# Reshaping a nanobody against a Uma2 family endonuclease

The nanobody covers a patch where helices, strands and loops meet on its target, a Uma2 family endonuclease from Micromonosporaceae. Every structure and outcome here is a computed estimate of how well the partners fit, and none has been checked by experiment.

Target sequence: MVALEEECPDDYDVTQAVEVRINRTRSFIPDVLVTTSTAAAREPSRYEAHEVVLAVEIVSPSTRSIDRVLKPTLYAQAGIPFYWRIEVEDDGLVVHTYKIDAVNEVYLETGRWTKFVDTGEPFPVNLSVDRITPRRR

Starting nanobody: DVQLVESGGGLVQPGGSLRLSCAASESIASIVQMAWYRQGPGEQRELVAVIINPRRTQYADSVKGRFTISRDNAKNMVYLLMSNLRPEDTAVYYCNRGSGGPWGQGTQVTVSS

Predicted complex (target, then binder):
Amino acid sequence: MVALEEECPDDYDVTQAVEVRINRTRSFIPDVLVTTSTAAAREPSRYEAHEVVLAVEIVSPSTRSIDRVLKPTLYAQAGIPFYWRIEVEDDGLVVHTYKIDAVNEVYLETGRWTKFVDTGEPFPVNLSVDRITPRRR
Amino acid sequence: DVQLVESGGGLVQPGGSLRLSCAASESIASIVQMAWYRQGPGEQRELVAVIINPRRTQYADSVKGRFTISRDNAKNMVYLLMSNLRPEDTAVYYCNRGSGGPWGQGTQVTVSS
Repeated sequence: MVALEEECPDDYDVTQAVEVRINRTRSFIPDVLVTTSTAAAREPSRYEAHEVVLAVEIVSPSTRSIDRVLKPTLYAQAGIPFYWRIEVEDDGLVVHTYKIDAVNEVYLETGRWTKFVDTGEPFPVNLSVDRITPRRR
Repeated sequence: DVQLVESGGGLVQPGGSLRLSCAASESIASIVQMAWYRQGPGEQRELVAVIINPRRTQYADSVKGRFTISRDNAKNMVYLLMSNLRPEDTAVYYCNRGSGGPWGQGTQVTVSS
């Protein structure tokens, strides 16, 4: 996710494969995270959900239902404001972007992107879909 | 966890204004989202306003245009400026990180003529 890091403002930090504590008994390791720079400066081994701006999941066939249903449900309940799901679909690689509906604690899809992610949230992003997903799950 | 203490509530007439304060026991600079909730008599707690770092805000439709949420990370404070208050704004107001708890005692706002 070097491309996402290049567009990331100084207030935020992009990292990979760091655990996020969702509640007292449950944690997940999103494929990519955007956190506050203040949280990242502590160099934590684990983030709390309230320190996470964006969670990105790259869906594999073996984890499809977990990545499409359980994780976004729990991320939204934990108050993570933005969520991206990256998946191979009929059109090839697709990025689905979401923002939280804080009232209902669910994600609302804000876009479906096949060539470029072009969004202003969580910050201005214009990235080729090919550049976002260099990592496997 | 951060301790959050609400203050600034009171009795006001319709059309009046109040500024609620939320004091945090620790730095809030690492916390993405801060929110105000309210709970009226016999009602469920509802979201009123959210501020997402750095400065993105969302409001319940019932308060949009009348309430303003802000945060001061240097002072570890979150504020809710309420104007043009109505009787239906009567509630206990709570500050929270938007993750469902823990909750403080809140601060009572009563709008009555």

Residues are numbered sequentially along each chain, without an antibody scheme. At the start, binder CDR1 lies against target T36, T38, A39 and H50, CDR2 reaches target Y12, G120 and P122, and CDR3 also meets H50. Each step is made on the baseline, the best design so far, and compared with it.

## CDR1 beside target H50

The first replacement is I31->R, at a binder isoleucine that rests against target H50. Predicted affinity falls sharply. The model cannot place the variant reliably, so there are no new contacts to read; a long, charged side chain may fit poorly here. I31 stays.

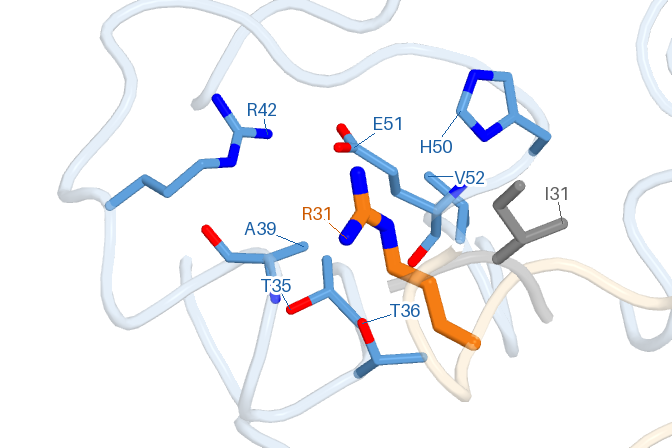
I31->R laid onto the earlier design's pose near target T36, R42, H50 and E51, with the old side chain gray, the new one orange and target residues blue. Only one of the repeated predictions is pictured each time, with dashes for its possible hydrogen bonds; the text follows the consensus of the predictions, so the two can differ.

I31->Y offers target H50 an aromatic ring in place of the same isoleucine. Predicted affinity is about level, and the baseline stands. The tyrosine also leans on H50, while binder V32 loses contact with target E51. The ring seems to do little that isoleucine does not.

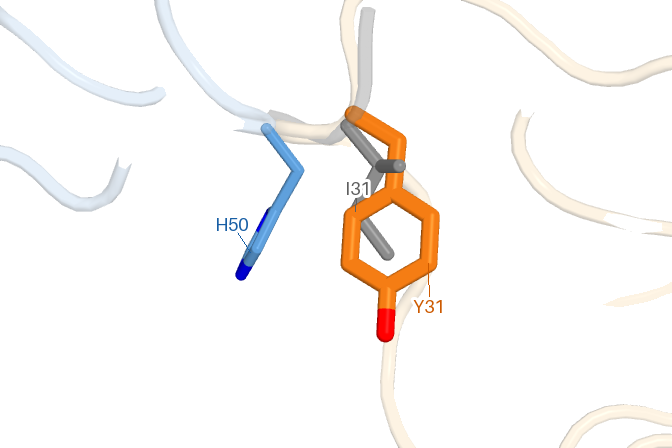
I31->Y beside target H50.

## CDR3 and the surface around target A102

G98->F adds a large side chain where the binder's glycine only grazes target G79. The variant is predicted to bind better and becomes the baseline. F98 lies against target G79, I100, A102 and E105, probably covering nonpolar surface that glycine leaves open. Elsewhere, binder Q33 gains a hydrogen bond to the target's G79 backbone, and binder R56 a salt bridge with target E121.

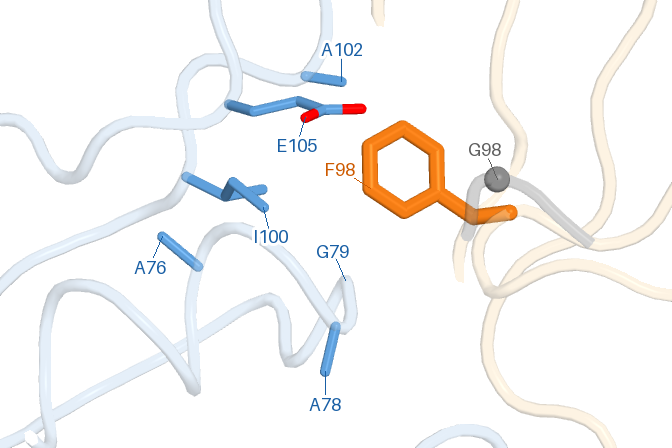
G98->F among target G79, I100, A102 and E105.

The next step combines A29->H, I52->E and F98->R. Binder A29 touches target T38, binder I52 touches target P81, and F98 occupies the patch just described. By the model, this variant is much less likely to bind, and it is dropped. H29 still meets T38, E52 hydrogen-bonds to target Y12, and R98 bonds to the target's A102 backbone and pairs with its E105. Hydrogen bonds from binder Q33 and N53 disappear. New polar contacts may not repay lost hydrophobic packing, though no single replacement can be blamed.

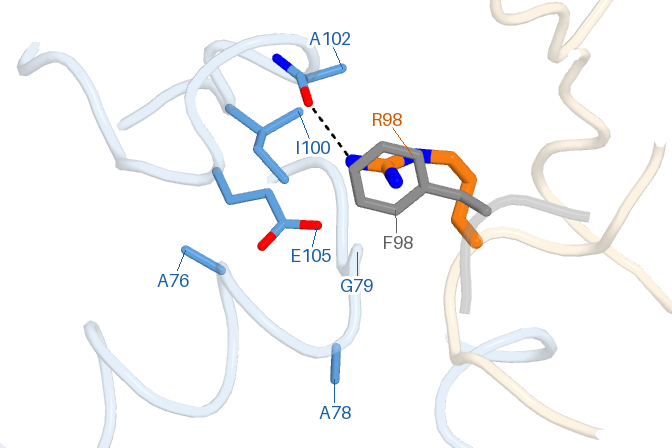
F98->R near target G79, I100, A102 and E105.

## Around target H50 and A78

R97->D reverses the charge of a CDR3 arginine that both lies against target H50 and hydrogen-bonds to it. Predicted affinity falls, so R97 remains. Aspartate scarcely reaches H50, and binder F98 loses contact with target G79 and I100. The arginine may help position its neighbor as well as hold the histidine.

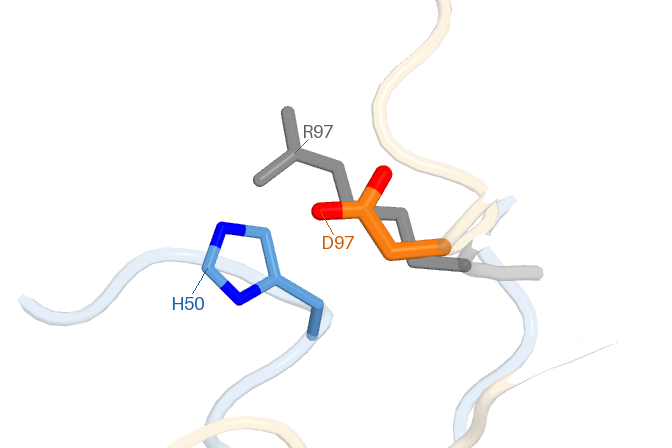
R97->D beside target H50.

I31->H puts a histidine where the binder's isoleucine meets target H50. This design is predicted to bind worse and is set aside. H31 still touches H50, so the contacts do not explain the loss.

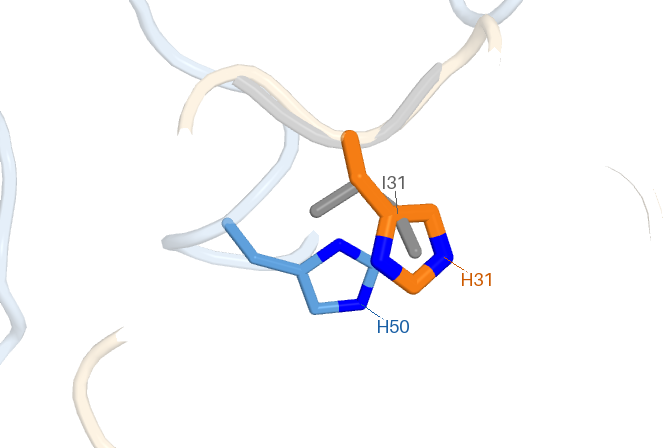
I31->H beside target H50.

S99->V replaces a CDR3 serine that only brushes target A78. Predicted affinity rises, and V99 joins F98 in the baseline. Valine settles against A78, and its branched hydrocarbon probably suits that alanine's methyl group better than a hydroxyl does.

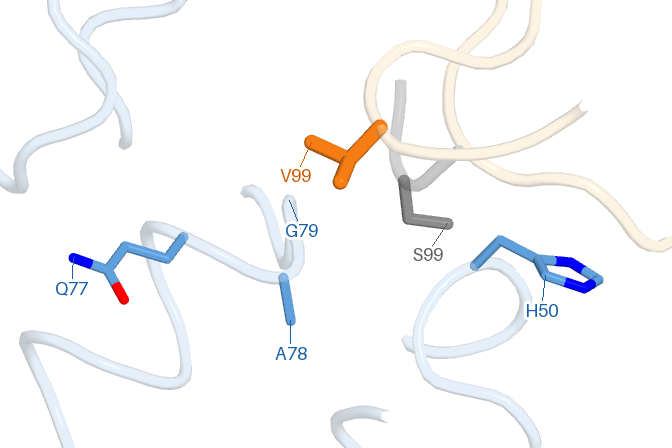
S99->V near target H50, Q77, A78 and G79.

R97->N puts a short, neutral amide in place of the arginine bonded to target H50. The model finds binding far less likely, and the baseline is kept. Asparagine hardly touches H50. Binder I31 and V99 pick up contact with that histidine, but binder I52 loses target F82. Together with the aspartate result, this suggests that the position needs arginine's reach or charge, and that polarity alone is not enough.

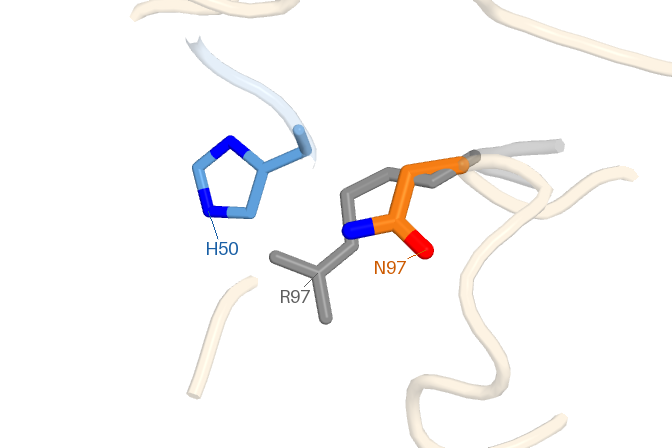
R97->N beside target H50.

## CDR2 near target F82 and E121

R56->I replaces a binder arginine that touches target F82, forms a salt bridge with target E121 and hydrogen-bonds to the target's G120 backbone. The variant is more likely to bind, by the model, and is carried forward. Isoleucine gives up both polar links and nestles against target F82, E121 and P122. An aromatic ring and a proline offer nonpolar surface, and covering it may be worth more than polar bonds that compete with water.

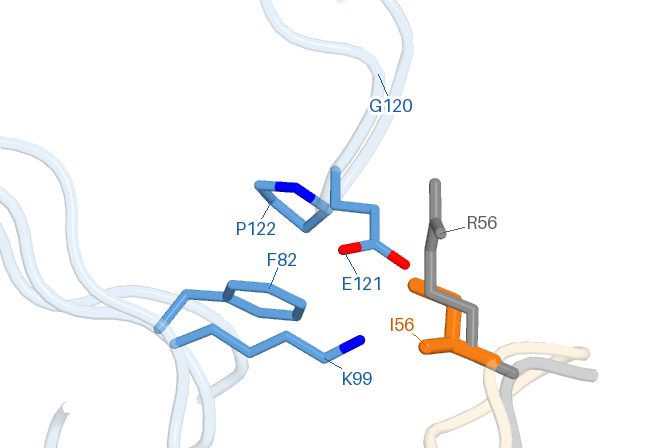
R56->I near target F82, G120, E121 and P122.

Q58->R changes a binder glutamine that rests on target K99 and hydrogen-bonds to the backbone of target I100 and A102. Predicted affinity falls, and Q58 is retained. Arginine forms a salt bridge with target E121 but brings its positive charge close to K99. Binder P54 gains contact with target D11, while binder L47 loses target V103. Repulsion and the lost backbone bonds probably outweigh the new ion pair.

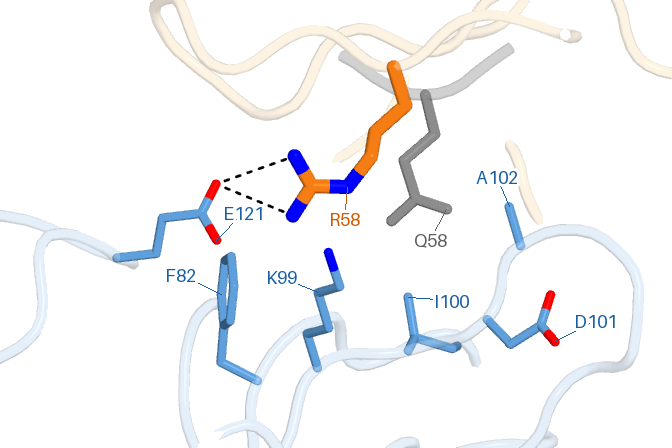
Q58->R near target K99, I100, A102 and E121.

## The binder loops at target T38, Y12 and H50

A29->G removes the binder methyl group that sits against target T38. The prediction hardly moves, and A29 stays. Glycine only skims target T36 and T38, which suggests that the alanine's contact contributes little.

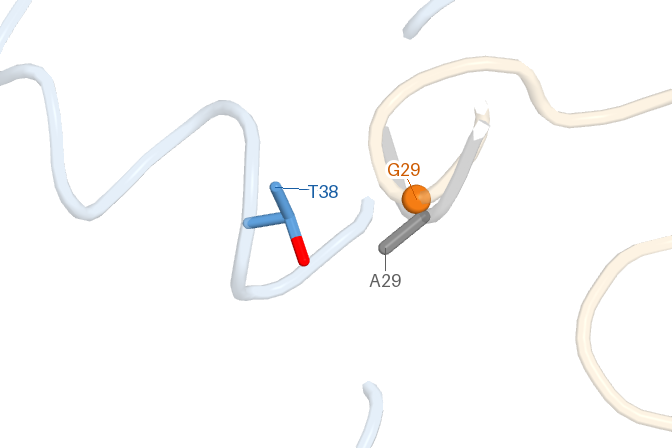
A29->G beside target T38.

Q33->A, N53->G and P54->R come together. In the baseline, binder Q33 bonds to the target's G79 backbone and touches its P81, N53 makes a backbone hydrogen bond with target Y12, and P54 rests on that tyrosine. The combination is predicted to bind better and becomes the baseline. A33 has no lasting contact and G53 barely reaches Y12, but R54 forms a salt bridge with target D11. Binder V99 gains target G79, while binder I52 loses target F82. Trading a proline away and adding a glycine may let CDR2 settle differently, but the gain cannot be assigned to any one replacement.

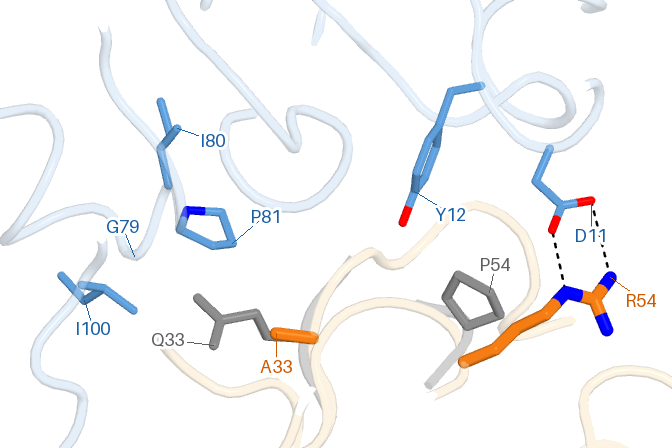
Q33->A and P54->R with target D11, Y12, G79 and P81.

I31->V shortens the binder isoleucine at target H50 by one carbon. Predicted affinity is essentially unchanged, so I31 remains. Valine keeps the H50 contact, and the extra carbon appears dispensable.

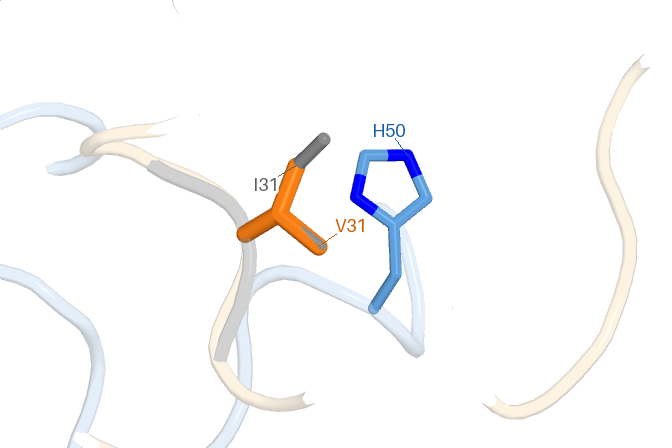
I31->V beside target H50.

A29->P, I56->V and R97->L alter all three binder loops. A29 touches target T38, I56 covers target F82, E121 and P122, and R97 holds target H50. Predicted affinity falls steeply, and the baseline stands. No dependable bound arrangement emerges, so contacts cannot explain the result. Losing R97 is a plausible cause given the earlier steps, but proline could also distort CDR1, and valine could cover less surface.

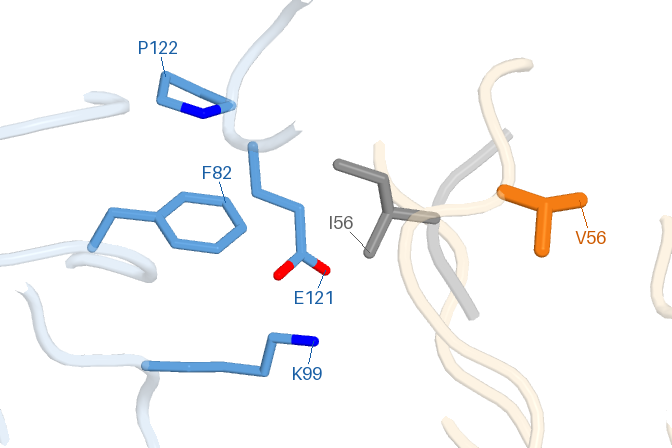
I56->V near target F82, K99, E121 and P122.

R54->V removes the binder arginine paired with target D11. The variant is about as likely to bind, by the model, and R54 is kept. Valine makes no steady contact, while binder R55 gains a hydrogen bond to the target's G120 backbone. Either the salt bridge matters little or the new bond offsets its loss.

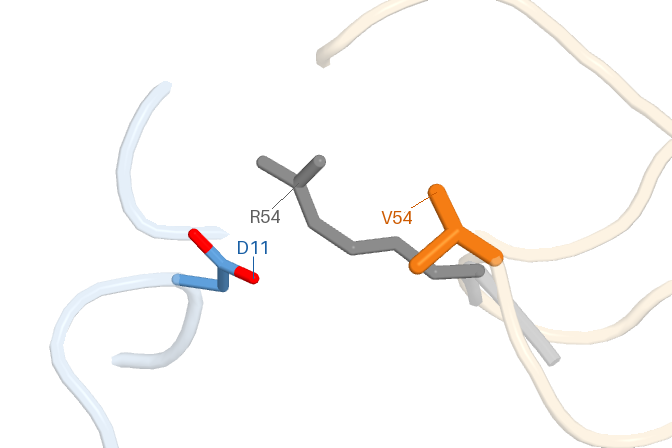
R54->V beside target D11.

## The whole interface

The best design carries Q33->A, N53->G, P54->R, R56->I, G98->F and S99->V. It is predicted to bind far better than the starting nanobody, and its interface is modelled with confidence.

Final nanobody: DVQLVESGGGLVQPGGSLRLSCAASESIASIVAMAWYRQGPGEQRELVAVIIGRRITQYADSVKGRFTISRDNAKNMVYLLMSNLRPEDTAVYYCNRFVGGPWGQGTQVTVSS

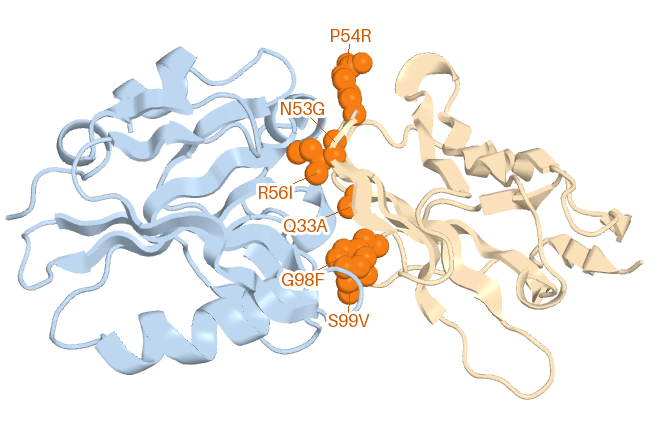
The final complex, with the target pale blue, the binder pale orange and side chains that differ from the start as orange spheres.

The predictions favor hydrophobic side chains at three binder positions: an aromatic ring at 98 against target G79, I100 and A102, valine at 99 against target A78, and isoleucine at 56 against target F82 and P122. They also favor keeping two polar anchors, binder R97 on target H50 and binder Q58 on the backbone of target I100 and A102. Binder S30 and V32, never varied, hold CDR1 to the target through backbone hydrogen bonds.

Binder position 31 accepts isoleucine, valine or tyrosine, position 29 tolerates glycine, and position 54 tolerates valine. Small residues at 33 and 53 are supported only as part of a combination. The predictions argue against arginine or histidine at 31, short polar residues at 97, and a positive charge at 58 beside target K99. On this surface, a new salt bridge alone is a poor guide to higher predicted affinity.